# Side chains at the interface with phosphoribosylaminoimidazole carboxylase

The target was phosphoribosylaminoimidazole carboxylase from Polaribacter.

Target sequence: MSFNTDLNNPSLINAQTPGGFAELPGGIKGILLFNKNGFDNGFVAFDRLCPQNKCVTPMTFKNRLLKCVCHESTYSVDFGGAPQTDGFECPAIEYRVTKNGSSIRISNF

Starting design, a 77-residue minibinder: QSAVIEVLRSQYDMLILSGNGYKILRKLNERQLKEAIKFLREISREFKKTGDPEYIEMAKAIDEFIESFLEERKRKQ

Computed backbone of the complex, before any changes:
Amino acid sequence: MSFNTDLNNPSLINAQTPGGFAELPGGIKGILLFNKNGFDNGFVAFDRLCPQNKCVTPMTFKNRLLKCVCHESTYSVDFGGAPQTDGFECPAIEYRVTKNGSSIRISNF
Amino acid sequence: QSAVIEVLRSQYDMLILSGNGYKILRKLNERQLKEAIKFLREISREFKKTGDPEYIEMAKAIDEFIESFLEERKRKQ
Repeated sequence: MSFNTDLNNPSLINAQTPGGFAELPGGIKGILLFNKNGFDNGFVAFDRLCPQNKCVTPMTFKNRLLKCVCHESTYSVDFGGAPQTDGFECPAIEYRVTKNGSSIRISNF
Repeated sequence: QSAVIEVLRSQYDMLILSGNGYKILRKLNERQLKEAIKFLREISREFKKTGDPEYIEMAKAIDEFIESFLEERKRKQ
């Protein structure tokens, strides 16, 4: 998977703010791009696909947690997409974010 | 006064206060674990900068958790 964009794109305006995010096309069910507000001086990206079986609805995002509406499970974007909900072992799918100036590339590790 | 400190405190609550830190971190691959430890060290530093005794104690708890987790991980090799 590879997705290229630019911080100057209007669709990324909220991702330029620390703690902000953008929902982008690509990946299996869409990409969440999150601005880590300077703690690692960068961005993280996750697939919006629920890492558990049998949910086709893209995960929602609020308060730094991805949430599967089928399972009510939550996944921390601060800790590699690790599930915070008991009974779930699989993290959300994380993508590599490469920034060169305003240019952003999102790809597999 | 800081929305940043409130976010960082919520991370402390989730990992350290709850006792769930080991369960969450053990699910991460090596790269993700390095980033998580780096983030925890940043939280500890920001808490110490407050000068507030409560946050300084929380920073100590974070530092002790990191050392304990990394020591336990070494033994499993």

The effects on binding described here were inferred by computation, not observed in an experiment.

## Helix 2, helix 3 and the loop between them

The first design carried two edits on helix 2 of the binder, K23Y and K27R. It was predicted to bind far more weakly than the starting design, which remained the running best. K23 had formed a salt bridge with the target's D86, while K27 had packed against the target's P83 and E89 and hydrogen-bonded to the backbone of its F88. The model could not place the edited binder reliably, so no new contacts could be read. Tyrosine has no positive charge to offer D86, which may have contributed, but K27R kept its charge and the two effects cannot be separated.

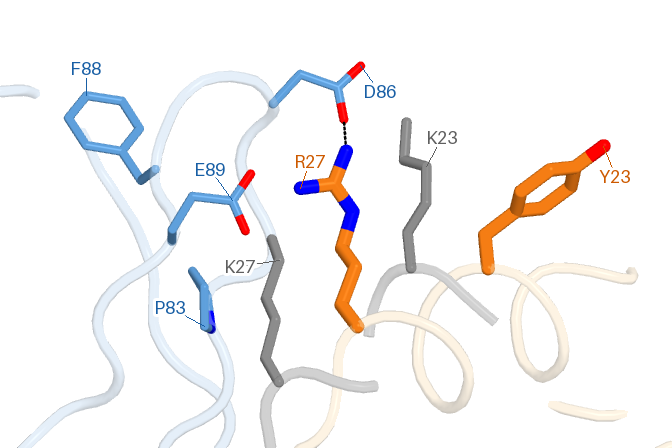
Close-up of K23Y and K27R with the target's P83, D86, F88 and E89; the old side chains are gray, the new ones orange and the target's residues blue. These views use one predicted model apiece and draw its polar contacts as dashes; only those that persist from model to model count as bonds in the text.

Next came E35R and E42Y, both on helix 3. This design too was predicted to bind far more weakly, and it was not carried forward. In the running best, E35 made no steady contact with the target and E42 packed against the target's F39. With the edits in place, the predicted pose was no longer dependable. The earlier contacts do not explain so large a drop, nor do they show which edit mattered more.

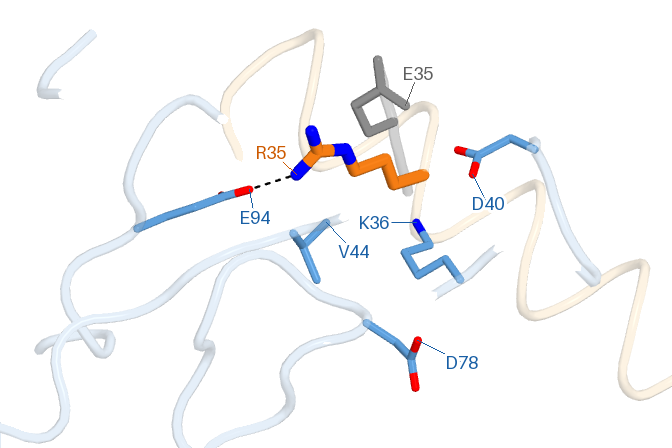
Close-up of E35R with the target's K36, D40, V44, D78 and E94.

L15I on helix 1 was then paired with L28Y in the loop between helices 2 and 3. The pair was predicted to weaken binding by a large margin, leaving the running best unchanged. L15 had packed on the target's F79, and L28 had sat against F79, G80 and A82. No trustworthy arrangement was predicted for the variant. Tyrosine is bulkier than leucine and carries a polar hydroxyl, so it may have suited this nonpolar spot poorly, although L15I could also have contributed.

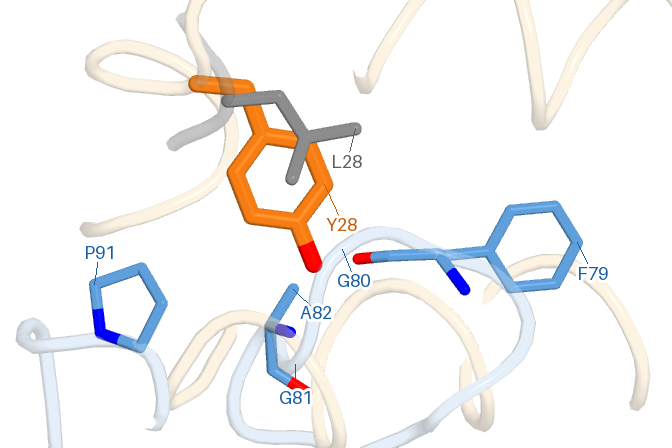
Close-up of L28Y, laid onto the earlier design's pose, with the target's F79, G80, G81, A82 and P91.

L25H on helix 2 and E35L on helix 3 were tried together. Predicted binding was again much weaker, and the starting design stayed in front. L25 had made only slight contact with the target's F79, and E35 had none that held steady. The model lost confidence in how the edited binder sat. Histidine is more polar than leucine, which may have been unfavorable beside F79, but such thin contacts account for little of the result.

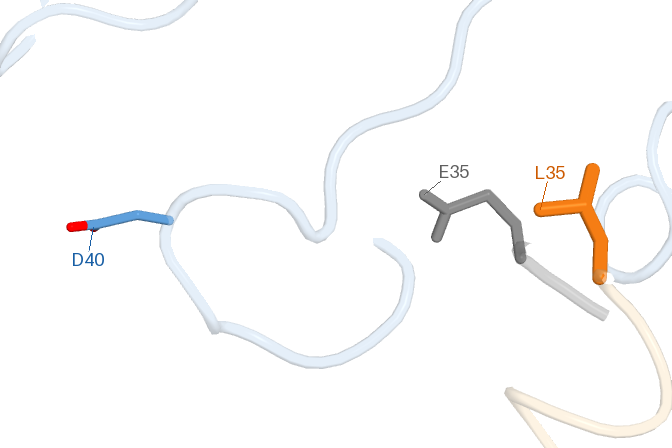
Close-up of E35L with the target's D40.

V7E on helix 1 and R31V on helix 3 followed. The design was predicted to bind far more weakly and was set aside. V7 had packed on the target's R64; R31 had formed a salt bridge with the target's E94 and packed on its F109. The variant's pose was too uncertain to show what replaced them. Uncharged valine cannot form the salt bridge with E94, a likely part of the loss, whereas a glutamate near R64 brought no visible rescue.

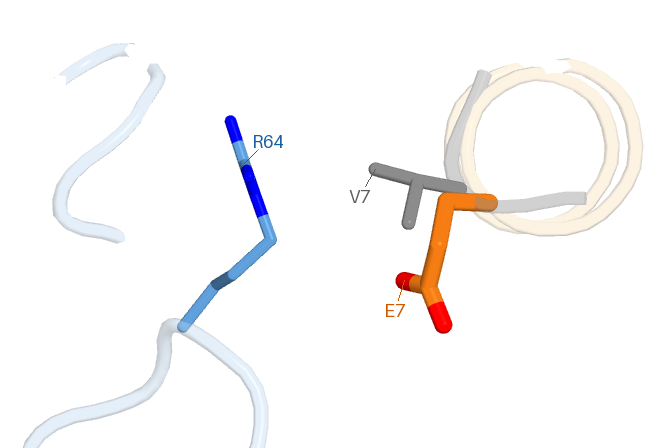
Close-up of V7E, laid onto the earlier design's pose, with the target's R64.

## The N-terminal loop

A3P and V4I changed neighboring residues in the loop ahead of helix 1. Together they were predicted to bind more tightly, and the design became the running best. Neither original residue had held a steady contact with the target. Afterward P3 still had none, but I4 packed against the target's N37 and F39. Isoleucine is larger than valine and equally nonpolar, so the added contact may have helped; a contribution from the proline cannot be excluded.

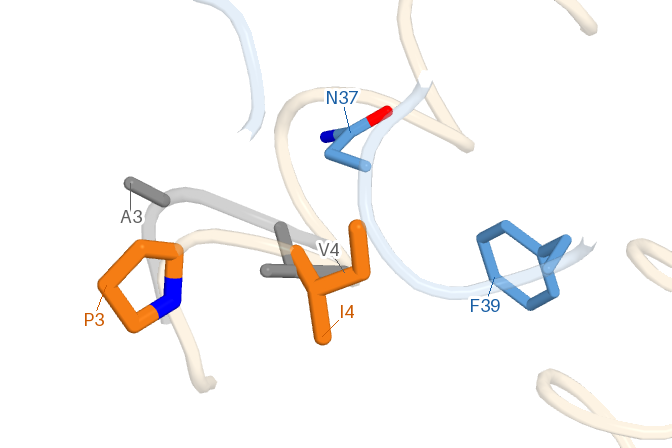
Close-up of A3P and V4I with the target's N37 and F39.

## Helix 2 and the face of helix 3

I24E was a single edit on helix 2. It was predicted to bind far more weakly, and the design with P3 and I4 was retained. I24 had packed on the target's Q84. Once it became glutamate, the model offered no reliable placement. Putting a negative charge where a nonpolar side chain had been buried against the target probably cost binding.

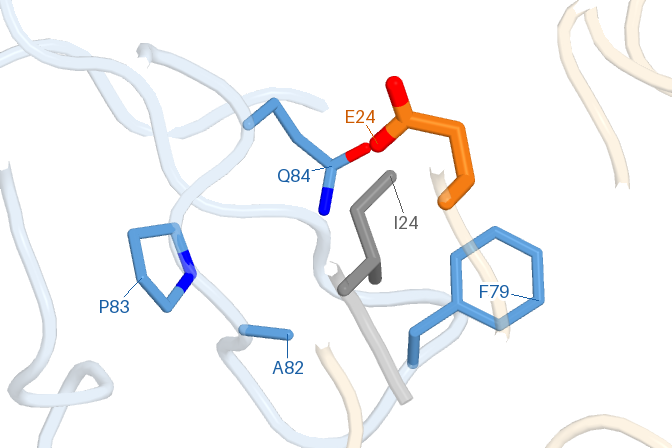
Close-up of I24E with the target's F79, A82, P83 and Q84.

R31I and E35L, both on helix 3, were combined in the next design. Binding was predicted to be far weaker, so neither edit was kept. R31 had again paired with the target's E94 and packed on F109, while E35 had made no steady contact. The new pose could not be trusted. Isoleucine can offer F109 a nonpolar surface but cannot answer the charge of E94, a plausible reason for the loss, though E35L was changed alongside it.

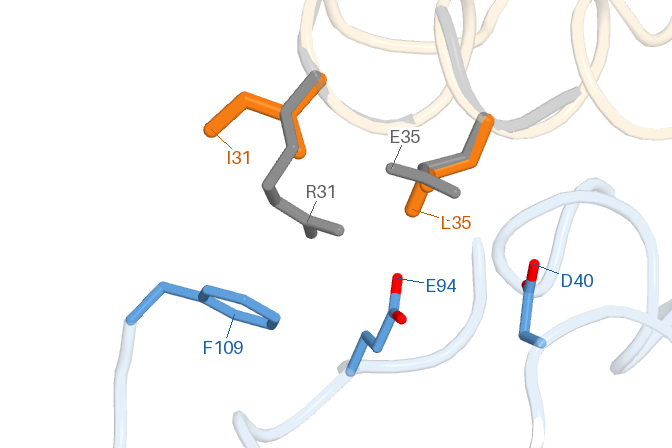
Close-up of R31I and E35L, laid onto the earlier design's pose, with the target's D40, E94 and F109.

F39Y, also on helix 3, was tested alone. It was predicted to bind more tightly and became the running best. The binder's F39 had packed on the target's F39, D78 and F79. Y39 kept all three contacts and gained a hydrogen bond to D78. The edit preserved the aromatic ring while adding a polar hydroxyl, and that combination may have suited a site with both aromatic and acidic neighbors.

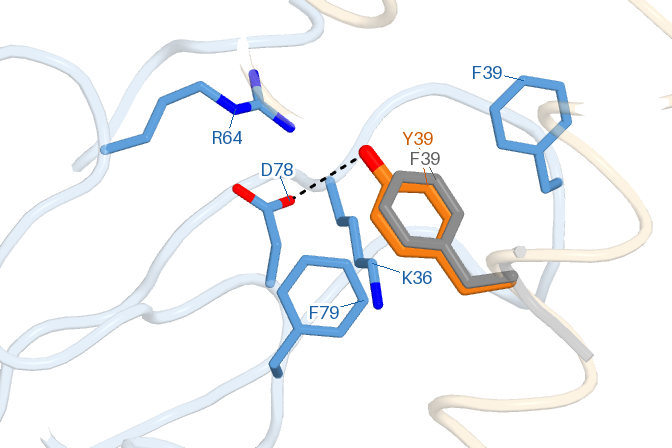
Close-up of F39Y with the target's K36, F39, R64, D78 and F79.

## The N-terminal loop with helix 3

I4T in the N-terminal loop and A36S on helix 3 came next. The pair was predicted to bind more tightly and was carried forward as the running best. By this stage I4 had made only marginal contact with the target's N37, and T4 made none that was steady. S36 still packed on F79, as A36 had. Elsewhere, the binder's S2 and P3 now packed on the target's F39, with P3 also reaching G38, while Y39 lost its hydrogen bond to D78. The new loop contacts may have outweighed that loss, but the credit cannot be divided between the edits.

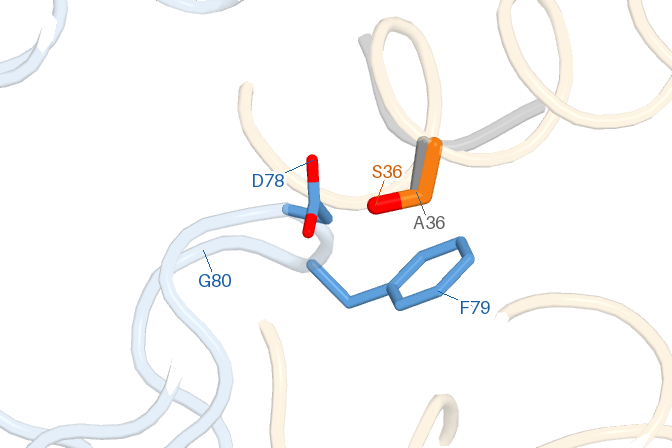
Close-up of A36S with the target's D78, F79 and G80.

## Helix 1 and the loop after helix 2

M14Q replaced a nonpolar side chain on helix 1 with a polar one. It was predicted to bind more weakly, and M14 was retained. M14 had packed on the target's S76, F79 and Q84. Q14 hydrogen-bonded to S76 and Q84 and still packed on F79 and Q84, but contacts from S2 to F39, P3 to G38 and S36 to F79 disappeared. The gained hydrogen bonds apparently did not repay the loss of nonpolar character beside F79.

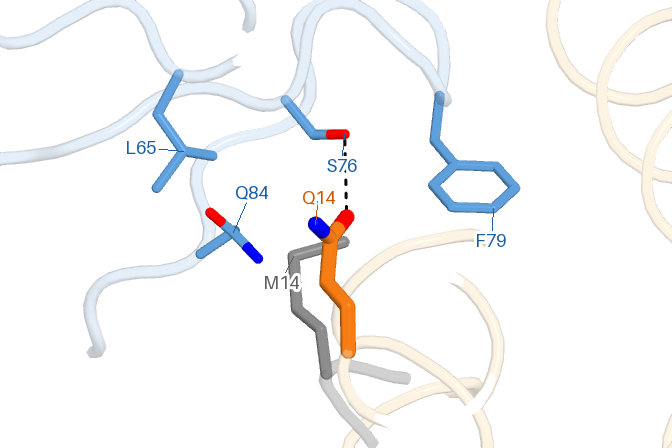
Close-up of M14Q with the target's L65, S76, F79 and Q84.

L28A in the loop after helix 2 was joined by S36N on helix 3. The result was predicted to bind far more weakly and did not replace the running best. L28 had packed on the target's F79, G80 and A82, whereas A28 held no steady contact; N36 still packed on F79. Also gone were the packing of M14 on S76 and of I24 on Q84, and the salt bridge between R26 and the target's E89. Alanine was probably too small to fill leucine's place, although S36N may have added to the damage.

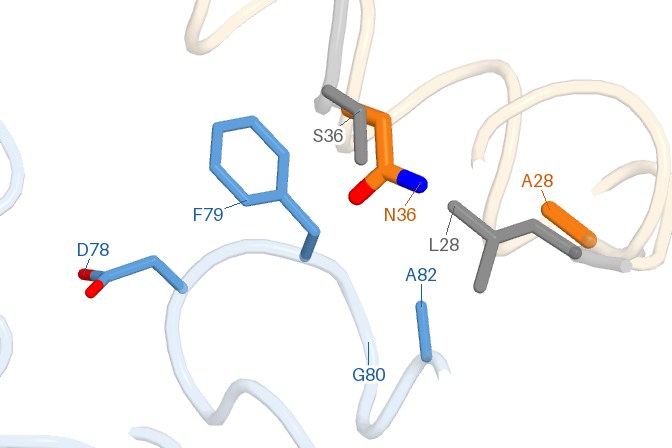
Close-up of L28A and S36N with the target's D78, F79, G80 and A82.

Q11M and M14Q were then made together on helix 1. This design was predicted to bind more weakly, leaving the running best as it was. Q11 had hydrogen-bonded to the target's D78 and packed on D78 and F79; M11 kept the packing but not the hydrogen bond. Q14 again exchanged packing on S76 for hydrogen bonds to S76 and Q84, and the loop contacts from S2 to F39 and P3 to G38 were lost. Since M14Q alone had also weakened predicted binding, the polar residue at 14 was a likely contributor here.

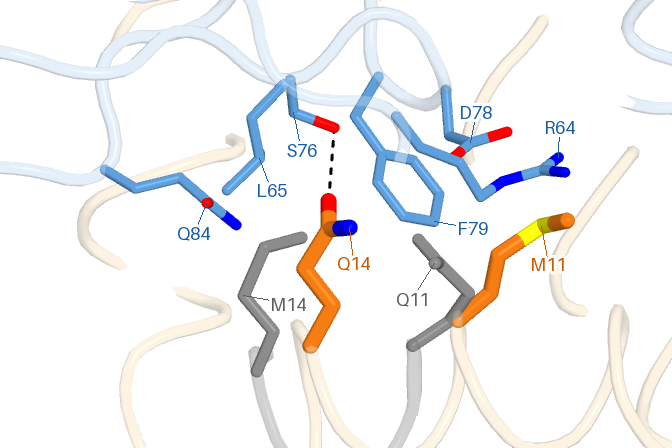
Close-up of Q11M and M14Q with the target's R64, L65, S76, D78, F79 and Q84.

## Helix 3 from E94 to F39

Q32N and L40V both shortened side chains on helix 3. Predicted binding was far weaker, and neither edit was kept. Q32 had hydrogen-bonded to the target's E94 and to the backbone of its G80, while packing on G80. N32 kept the packing and the bond to E94 but lost the one to the G80 backbone. V40 still packed on F79, as L40 had, while Q11 lost its packing on F79 and Y39 its packing on K36. Asparagine's shorter side chain may explain the missing hydrogen bond, but L40V could have shared in the effect.

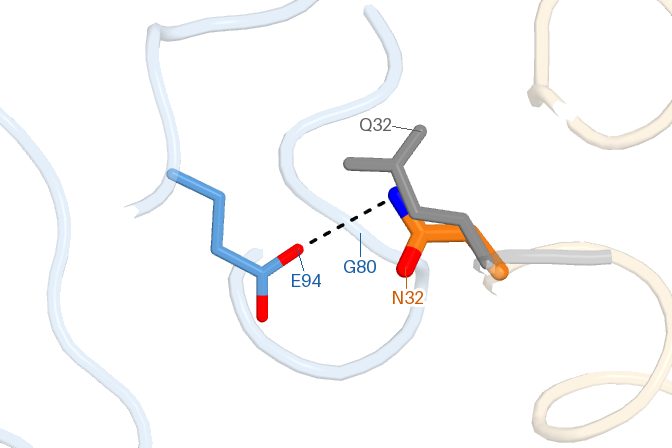
Close-up of Q32N with the target's G80 and E94.

P3S in the N-terminal loop and R31W on helix 3 formed the following pair. It was predicted to bind far more weakly, so P3 and R31 stayed. P3 had packed on the target's N37, G38 and F39; S3 had no steady contact, and S2 also lost its packing on F39. W31 packed on E94 but gave up both the salt bridge there and the contact with F109. Tryptophan supplied bulk without positive charge, which probably accounted for part of the drop.

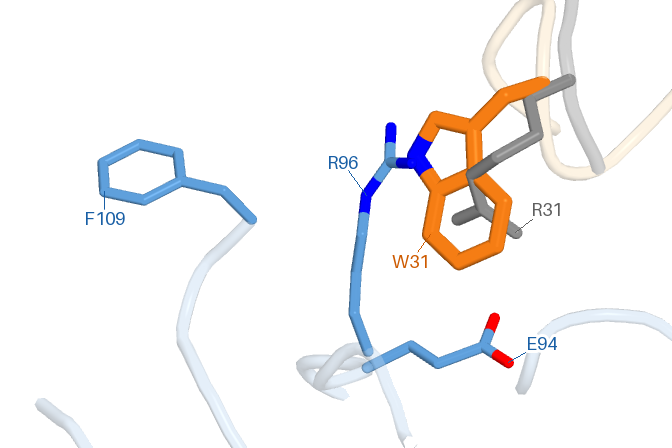
Close-up of R31W with the target's E94, R96 and F109.

I43E and E46K lay farther along helix 3. The design was predicted to bind far more weakly and was not adopted. I43 had only grazed the target's F39, while E46 had packed on it. No dependable pose emerged for the edited binder. A charged residue in place of isoleucine may have been unwelcome near the aromatic F39, but the separate effect of E46K is unknown.

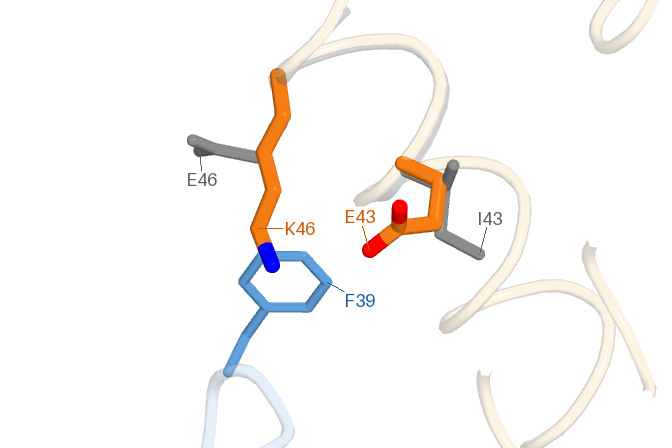
Close-up of I43E and E46K, laid onto the earlier design's pose, with the target's F39.

## Helix 1 and helix 2 around F79

Q11M was next made on its own. It was predicted to bind about as tightly as the running best, which was left in place. M11 lost the hydrogen bond to the target's D78 but kept the packing on D78 and F79. Elsewhere, L25 gained packing on F79, and Y39 regained a hydrogen bond to D78. These gains may have offset the lost polar contact.

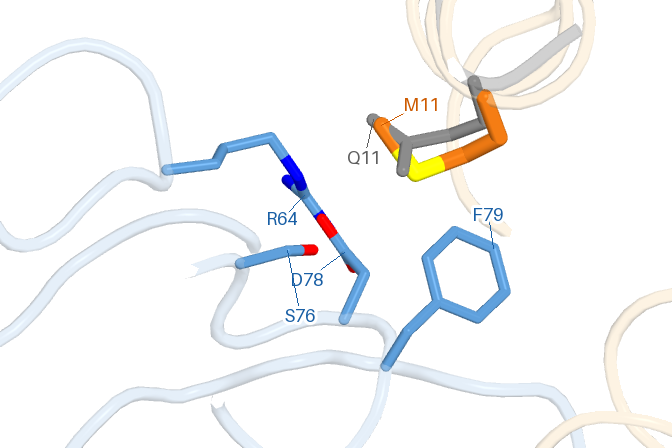
Close-up of Q11M with the target's R64, S76, D78 and F79.

I24V trimmed a nonpolar side chain on helix 2. Predicted binding was essentially level with that of the running best, and I24 was kept. I24 had packed on the target's Q84; V24 made only light contact with F79, A82, P83 and Q84, and M14 no longer packed on S76. Valine kept the nonpolar character of the position, which may be why the smaller side chain was tolerated.

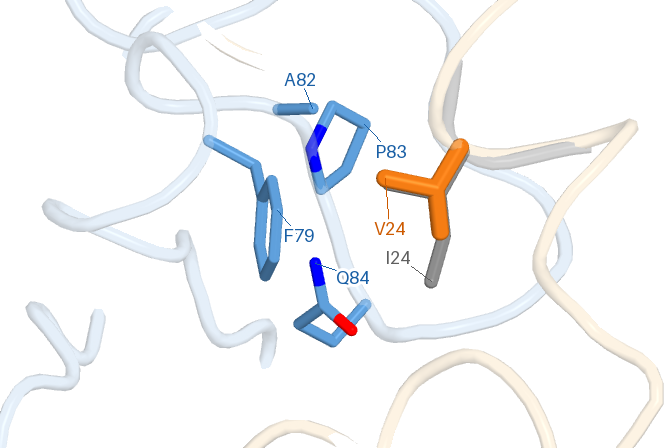
Close-up of I24V with the target's F79, A82, P83 and Q84.

The best design overall was therefore the one that had gained I4T and A36S. It differed from the start by A3P, V4T, A36S and F39Y, and was predicted to bind far more tightly than the starting design.

Final design: QSPTIEVLRSQYDMLILSGNGYKILRKLNERQLKESIKYLREISREFKKTGDPEYIEMAKAIDEFIESFLEERKRKQ

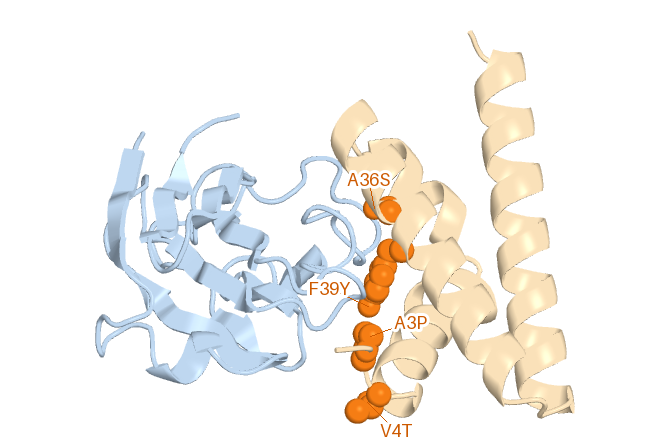
The whole final complex, with the target in pale blue, the binder in pale orange and the side chains that differ from the start shown as orange spheres.

## What this target wants from a binder

The predictions favored a nonpolar and aromatic surface around the target's F79, flanked by charged and polar side chains that answer its acidic residues. Leucine was the best residue tried at 28: both a bulkier tyrosine and a smaller alanine appeared in much weaker designs, though each had a partner edit. Position 14 favored methionine over glutamine, which was weaker alone as well as in a pair. Position 24 needed a nonpolar side chain, with isoleucine and valine nearly equivalent and glutamate strongly disfavored. Position 11 was more tolerant, accepting glutamine or methionine.

At 39, an aromatic ring was central, and tyrosine was favored over phenylalanine. Its hydrogen bond to D78 was not constant, however, so the benefit should not be pinned on that bond alone. In the N-terminal loop, proline at 3 accompanied the gains and came to pack near the target's F39, but it was never tested alone. Position 4 improved with isoleucine and then with threonine, each time beside another edit, so its own preference remains open.

Toward the acidic edge, arginine at 31 was favored for its pairing with E94 and its packing on F109. Valine, isoleucine and tryptophan all appeared in far weaker designs, always with a second change. Lysines at 23 and 27 and glutamine at 32 also looked worth keeping, on the less certain evidence of paired edits. The binder's E35 lay close to the like-charged E94, yet replacing it with arginine or leucine came only in weaker pairs, so that position is unresolved.

The predictions therefore advise against placing charge at 24, polar glutamine at 14, or an uncharged residue at 31, and against altering the size of L28.